User: How does a binder grip a surface where a helix runs through a loop into an exposed strand, mixing charged side chains, greasy ones and bare backbone? That is the problem at this site on the bacterial ribosomal processing cysteine protease Prp, and the binder is a nanobody.

Target: MIRVEITRGRIKVNGHAGAGAKGSDPVCAAVSTLAWTLIYGISEVIGIEVTILREAKGELEAVWKNDNSREELVLVETVCGSLREIAKKNPKRIIMNDECAS

Starting nanobody: EVQLVESGGGLVQPGGSLRLSCAASGRTSRLRVMAWFRQAPGQEREFVAGIIVSSGTTLYADSVRGRFTNSRDNSKNTLYLQMNSLRAEDTAVYYCAAKSVILAEGWDRPENYRYWGQGTLVTVSS

The predicted pose of the binder on its target:
């Protein structure tokens, strides 16, 4: 069971580690890719300082100070929407808690 | 893309001092953490000191605490390591490393750093 928590200023994903091989668990791979896409977009593209609170096998948590920019909003809403669609198609695999659509 | 270039290595007697520099160039505005690692022959890379760019907060390995001072000149994008009271066991190639996110855990793990310099040799010998 993959647990995803996402808001403006925070993402936490647990249970997303596959067997270590890419493509052995496509749901985990998709969730991991979207989570890292968000982190890289916030930190590298927009330039908001991100703190990785936890990065271990099957655990990822990052925080940033939401600067209320349109760029941050667009990116968070995009990733949140994509994760929500994956969760709808995999209800036995993903539990999602988000506040992105506010 | 970031390039890191270390300098200031050399031969020094035990008890002596040396100052290492790491010049960062390229897309440096996104760097959030810079660190020094060292590697003695036959050993794995070992964390020495780290700094959070925005706050200046530093962390030191226990083996160098009180002897080494990590600092950064933001205007020159340069990280410094002042090494005092040097010992033979400080002999190593010293590497500068950097990452674009702050690490709450795993500061001391080389695999958590994306950018690396080529290293500068420090030899402590009488």
């Amino acid at each position: 069971m993959i647990r995803v928590e996402i808001t403006r200023g925070r993402i936490k994903v647990n249970g997303h580690a596959g067997a270590g091989a890419k493509g052995s668990d496509p749901v985990c791979a998709a969730v991991s890719t979207l989570a890292w896409t968000l982190i890289y977009g916030i930190s590298e593209v927009i330039g908001i300082e991100v703190t990785i609170l936890r990065e271990a096998k099957g655990e990822l948590e990052a925080v940033w100070k939401n600067d209320n920019s349109r760029e941050e909003l667009v990116l968070v809403e995009t990733v949140c929407g994509s994760l929500r669609e994956i969760a709808k198609k995999n209800p036995k695999r993903i539990i999602m808690n988000d506040e992105c659509a506010s | 893309e970031v390039q890191l270039v270390e300098s200031g290595g050399g031969l020094v007697q035990p008890g002596g001092s040396l100052r290492l520099s790491c010049a960062a160039s390229g897309r440096t505005s996104r760097l959030r953490v810079m660190a020094w690692f060292r590697q003695a022959p036959g050993q794995e890379r070992e964390f020495v000191a780290g700094i959070i760019v925005s706050s200046g907060t530093t962390l030191y390995a226990d083996s160098v605490r009180g002897r080494f001072t990590n600092s950064r000149d933001n205007s020159k994008n340069t990280l410094y390591l002042q090494m005092n009271s040097l010992r033979a066991e400080d002999t190593a190639v010293y590497y500068c490393a950097a990452k674009s996110v702050i690490l709450a855990e795993g500061w001391d793990r080389p695999e958590n750093y994306r950018y690396w310099g080529q290293g500068t040799l420090v030899t402590v010998s009488s």

Reply: Every structure and binding outcome here is computed, and none is measured. Numbering runs sequentially along each chain, not by an antibody scheme.

In the starting model, the nanobody's CDR3 lies along the target's strand, with I102 and A104 making backbone hydrogen bonds to target V50 and I52. CDR1 meets the end of the helix, around target E44. This sequence is the initial working design.

User: What do R27->H in CDR1 and I102->V in CDR3 do?

Reply: Together they are predicted to diminish binding sharply. R27 hydrogen-bonds to the backbone of target E44, while I102 rests against target E49 and T51. Both replacements have less reach, but the variant has no reliable pose, and the two effects cannot be separated.

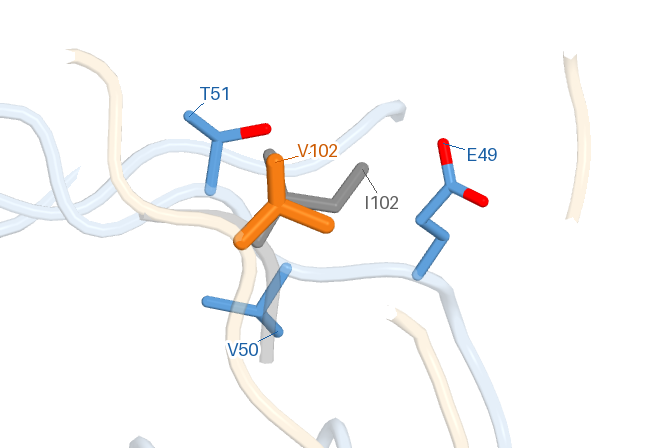
I102->V overlaid on the working design's pose near target E49, V50 and T51, with the old side chain gray, the new one orange and target residues blue. These views use one predicted model apiece and draw its polar contacts as dashes; the text goes by what most predictions agree on, which may be fewer bonds.

User: And A104->K with E105->D, in CDR3?

Reply: A large drop in binding is predicted. A104 sits against target L53, and E105 forms a salt bridge with target R54. Lysine adds bulk and charge, while aspartate keeps its charge on a shorter arm. Either could disturb the strand pairing, though the new arrangement is uncertain.

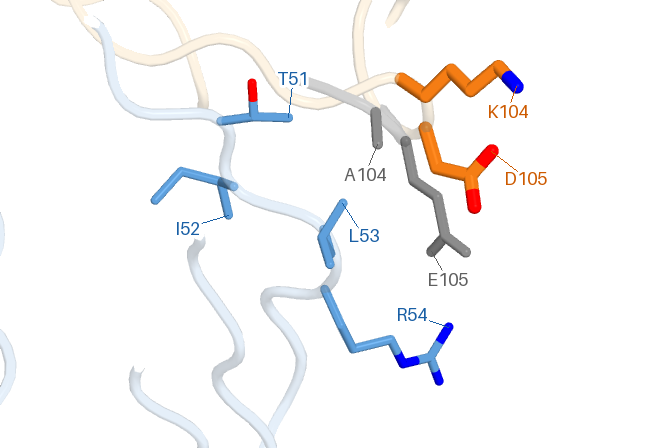
A104->K and E105->D overlaid on the working design's pose beside target T51 to R54.

User: What about R27->T alone?

Reply: It is predicted to diminish binding. Threonine is probably too short to reach the backbone of target E44 as arginine does. With no dependable pose, however, the cause could equally be a change in CDR1's shape.

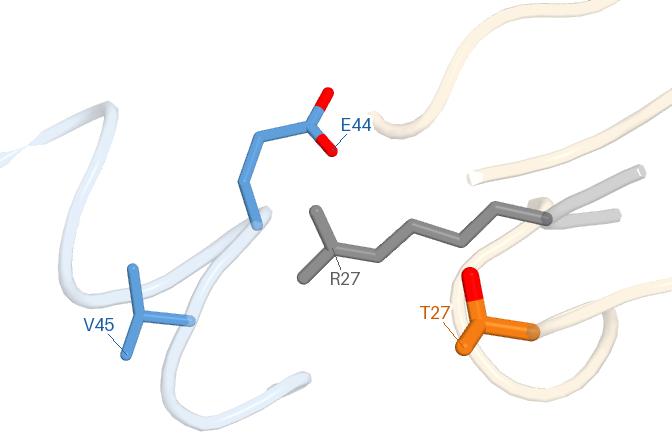
R27->T near target E44 and V45.

User: How does A104->L fare?

Reply: Predicted binding falls steeply. Leucine might seem a good partner for target L53, but alanine's backbone is bonded to target I52, holding it close to the strand. The variant does not dock convincingly, perhaps because a larger side chain cannot be accommodated there.

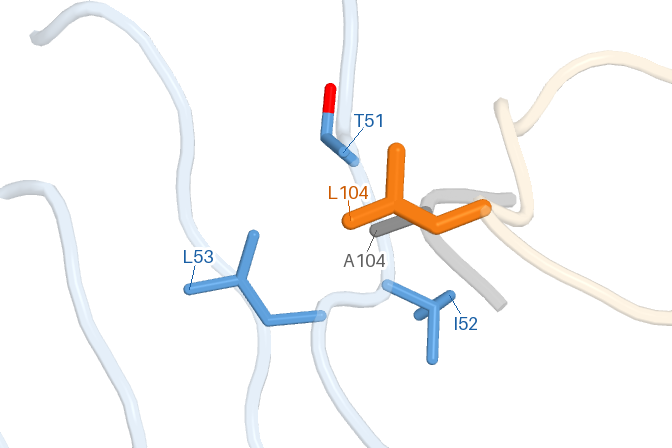
A104->L beside target T51, I52 and L53.

User: And L103->A, one position earlier?

Reply: This is expected to diminish binding greatly. L103 lies against target I52, and a methyl group would cover much less of that greasy side chain. No clear pose emerges, but the loss suggests that this position needs length.

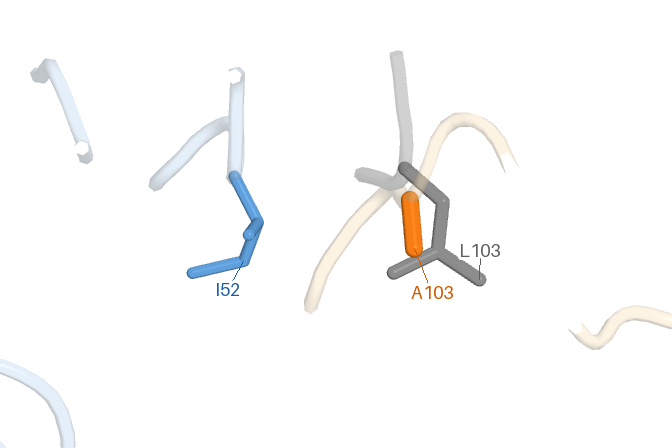
L103->A beside target I52.

User: What happens with R30->N in CDR1 and S100->D in CDR3?

Reply: The pair is predicted to weaken binding severely. R30 hydrogen-bonds to the backbone of target E44 and V45, and S100 hydrogen-bonds to E44. Asparagine shortens the first side chain, and aspartate puts a negative charge beside a glutamate. Repulsion is plausible, though the variant's placement is unresolved.

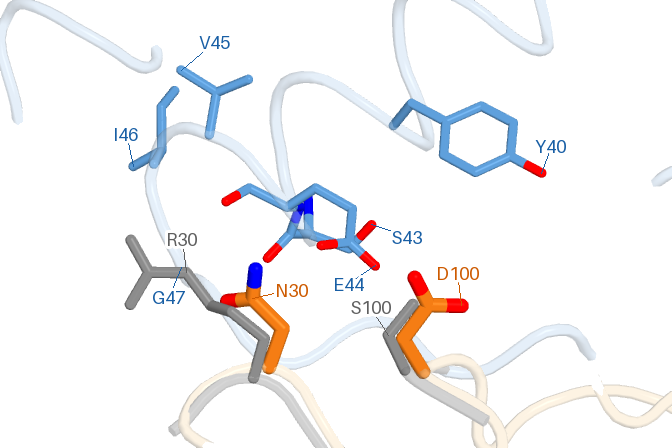
R30->N and S100->D overlaid on the working design's pose near target Y40 and S43 to G47.

User: Suppose S100->N comes with I102->F?

Reply: Binding is predicted to be much weaker. Asparagine can donate a hydrogen bond, as serine does to target E44, while phenylalanine puts a rigid ring where isoleucine fits against target E49 and T51. Lacking a trustworthy pose, the model cannot single out either change.

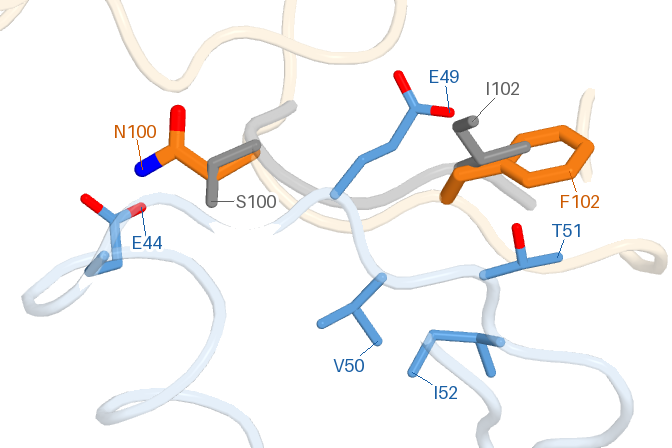
S100->N and I102->F overlaid on the working design's pose near target E44 and E49 to I52.

User: And S54->D in CDR2 with I102->F?

Reply: These are predicted to diminish binding heavily. The nanobody's S54 hydrogen-bonds to target E49, which aspartate would tend to repel. The docking is again uncertain. Both variants with F102 do poorly, which casts suspicion on the ring without isolating it.

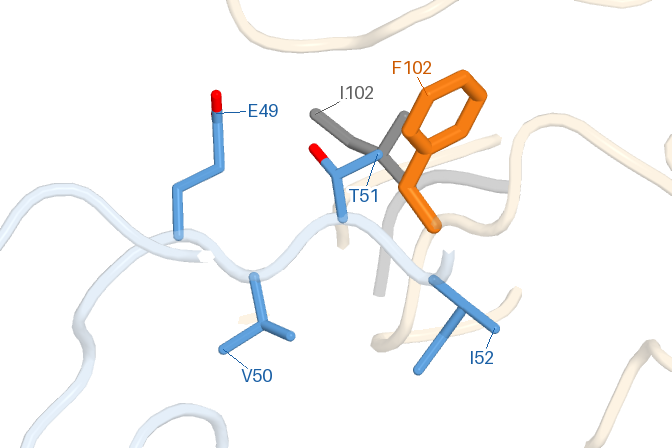
I102->F overlaid on the working design's pose beside target E49 to I52.

User: What does A104->E do?

Reply: The prediction is a major loss of binding, with no settled pose. Glutamate replaces the methyl group next to target L53 with a longer, charged side chain. Since greasy leucine also does badly here, size is the likelier shared problem.

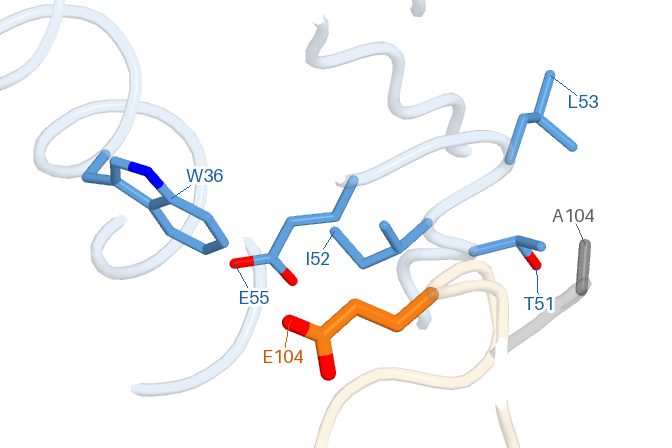
A104->E overlaid on the working design's pose near target W36, T51, I52, L53 and E55.

User: How about L103->R with A104->Y?

Reply: The combination is predicted to diminish binding drastically. Both original residues lie against the target's strand, at I52 and L53, and the new contacts cannot be read reliably. Tyrosine fits the pattern of trouble with bulk at 104, so this says little about arginine at 103.

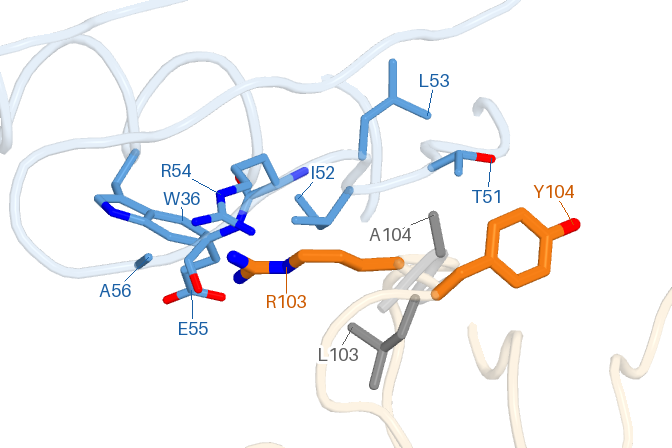
L103->R and A104->Y overlaid on the working design's pose near target W36 and T51 to A56.

User: And V101->F, in CDR3?

Reply: Predicted binding declines. V101 nestles against target V50 and I52. Phenylalanine is also hydrophobic, but may be too large for that spot, although the pose is too uncertain to show a clash.

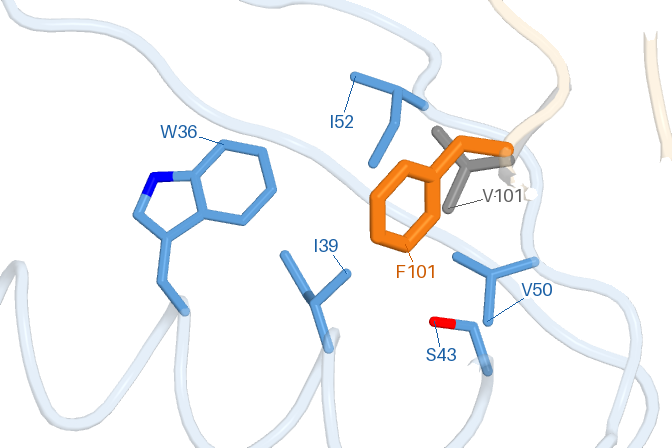
V101->F near target W36, I39, S43, V50 and I52.

User: What about V101->I with A104->K?

Reply: They are predicted to diminish binding. Isoleucine adds only one carbon beside target V50 and I52, whereas lysine greatly lengthens the residue beside target L53. The variant has no firm placement, and the change at 104 could account for the loss by itself.

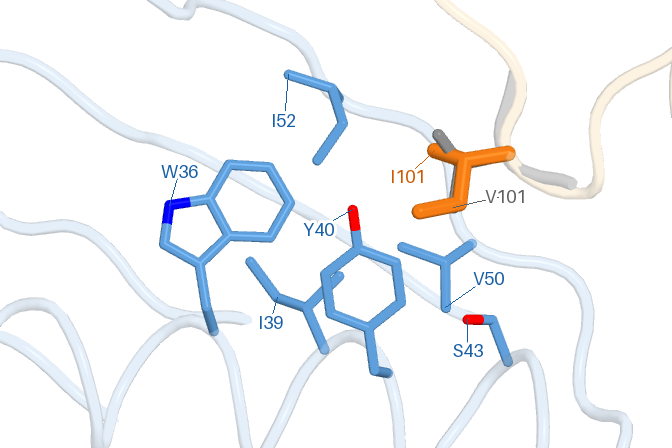
V101->I near target W36, I39, Y40, S43, V50 and I52.

User: What does R114->N do, late in CDR3?

Reply: Predicted binding is essentially unchanged. R114 only grazes target Y40, and asparagine makes no consistent contact, so little appears to be at stake in this pose. The change is not kept.

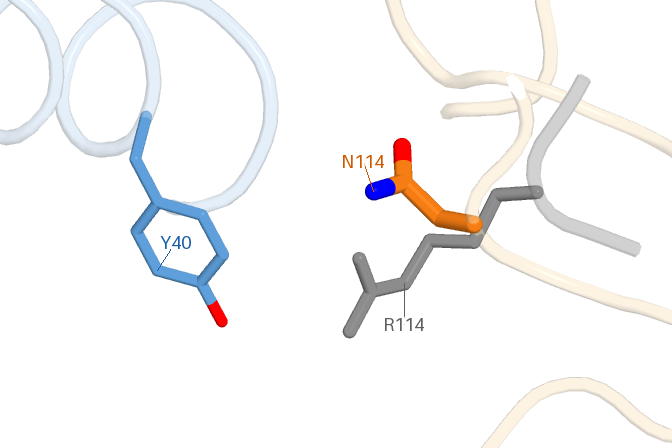
R114->N near target Y40.

User: And E105->L?

Reply: On its own, this is predicted to diminish binding greatly. Leucine cannot replace glutamate's salt bridge with target R54, and the model finds no convincing pose. That charge pair probably helps secure this end of the paired strands.

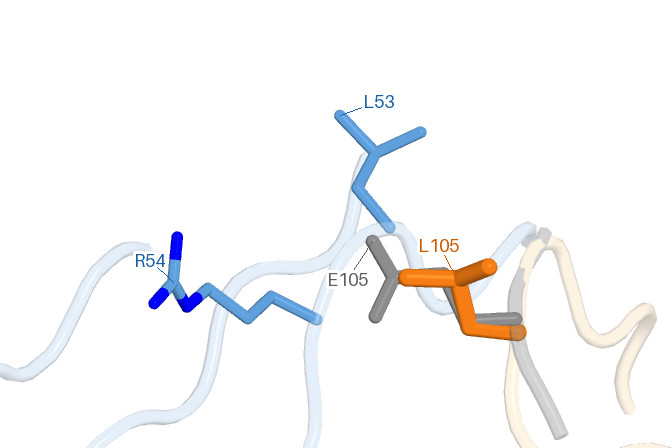
E105->L beside target L53 and R54.

User: How do R30->G and S100->H fare?

Reply: A steep fall in binding is predicted. Glycine removes the side chain that lies against target E44 and G47 and may loosen CDR1. Histidine puts a ring where serine bonds to E44. Either could matter, and the pose is too doubtful to decide.

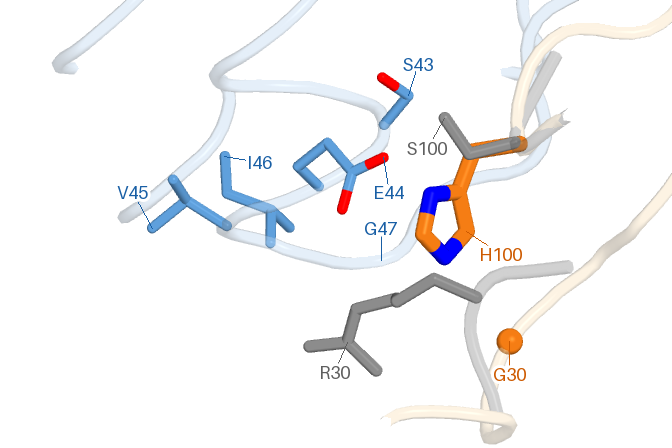
R30->G and S100->H overlaid on the working design's pose beside target S43 to G47.

User: What about L103->R with Y115->I, both in CDR3?

Reply: These are predicted to boost binding, and the variant becomes the working design. R103 keeps leucine's contact with target I52 and adds a salt bridge to target E55. Arginine suits this spot because it has a hydrocarbon stem and a positive tip. Y115 only brushes target E44, and I115 has no lasting contact. The new bridge is an appealing explanation, though neither change is isolated. R27 also loses its hydrogen bond to target E44, so that bond appears dispensable here.

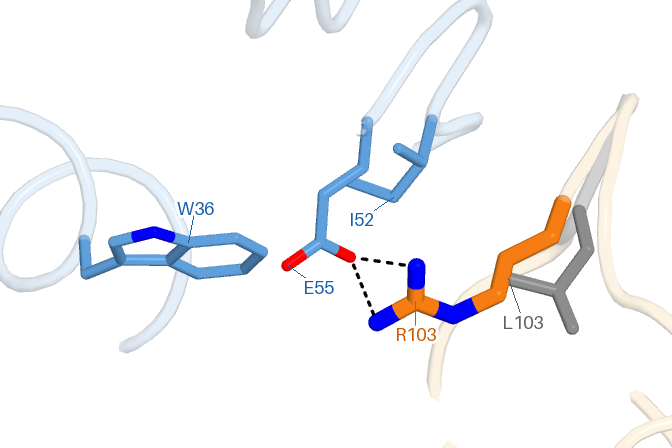
L103->R near target W36, I52 and E55.

User: On that background, what do R30->Y in CDR1 and K99->V in CDR3 do?

Reply: Predicted binding rises, and both changes join the working design. Y30 stays against target E44 but gives up arginine's backbone hydrogen bonds and its contact with target G47. Neither lysine nor valine at 99 touches the target consistently. Elsewhere, R27 regains its bond to E44, R114 settles against target Y40, and I102 loses contact with target T51. These contacts do not clearly explain the gain, which might come from a shift in the loops.

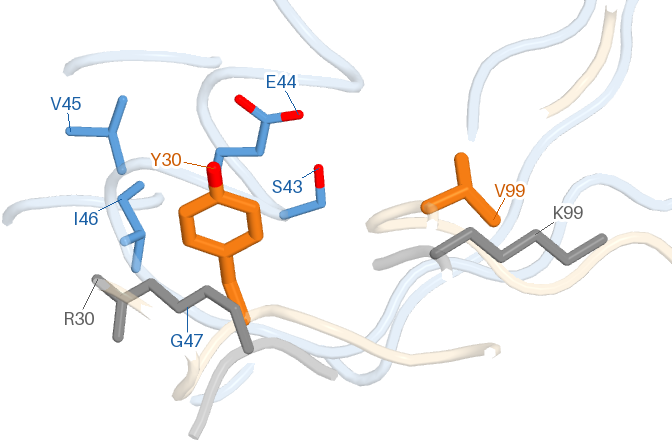
R30->Y and K99->V, with target S43 to G47.

User: And S100->N by itself?

Reply: It is predicted to boost binding and is carried into the working design. N100 touches and hydrogen-bonds to target E44, as serine does. The difference appears at Y30, which now lies against target V45 and hydrogen-bonds to the backbone of V45 and I46. Meanwhile, R27 loses its bond to E44 and R114 leaves target Y40.

The neutral amide may keep hold of the glutamate while letting the tyrosine seat better. The earlier loss with N100 could therefore reflect its partner F102, or the different background.

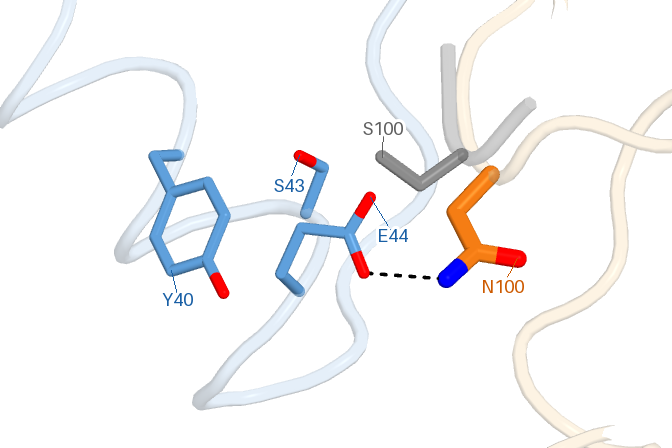
S100->N near target Y40, S43 and E44.

User: Which design is best overall?

Reply: The one carrying R30->Y, K99->V, S100->N, L103->R and Y115->I. It is predicted to bind far better than the start, with a confidently modelled interface.

Final nanobody: EVQLVESGGGLVQPGGSLRLSCAASGRTSYLRVMAWFRQAPGQEREFVAGIIVSSGTTLYADSVRGRFTNSRDNSKNTLYLQMNSLRAEDTAVYYCAAVNVIRAEGWDRPENYRIWGQGTLVTVSS

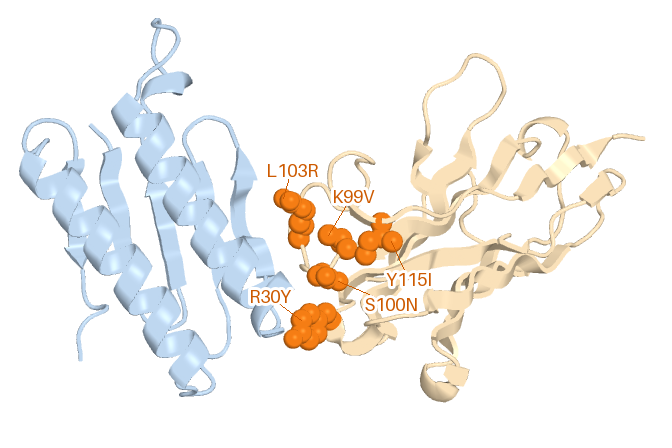
The final complex, with the target pale blue, the nanobody pale orange and side chains that differ from the start as orange spheres.

User: So what does this target want from a binder?

Reply: The predictions favor a CDR3 that pairs with the target's strand through the backbone of nanobody positions 102 and 104. They prefer compact, branched hydrophobic residues at 101 and 102, and alanine at 104. Position 103 does well with a long side chain that covers target I52 and offers a positive charge to target E55, while glutamate at 105 pairs with target R54.

At the helix end, they favor a neutral hydrogen-bond donor at 100 for target E44, and tyrosine at 30 lying along target E44 to G47. In the final model, the nanobody's R114 also forms a salt bridge with E44, its R32 bonds to the backbone of G47, and its S54 bonds to target E49.

The predictions argue against enlarging 104, putting a ring at 101, shrinking 103, placing threonine at 27 or removing the acid at 105. Rings at 102 and acids facing target E44 or E49 also look unfavorable, though those appear only in paired changes.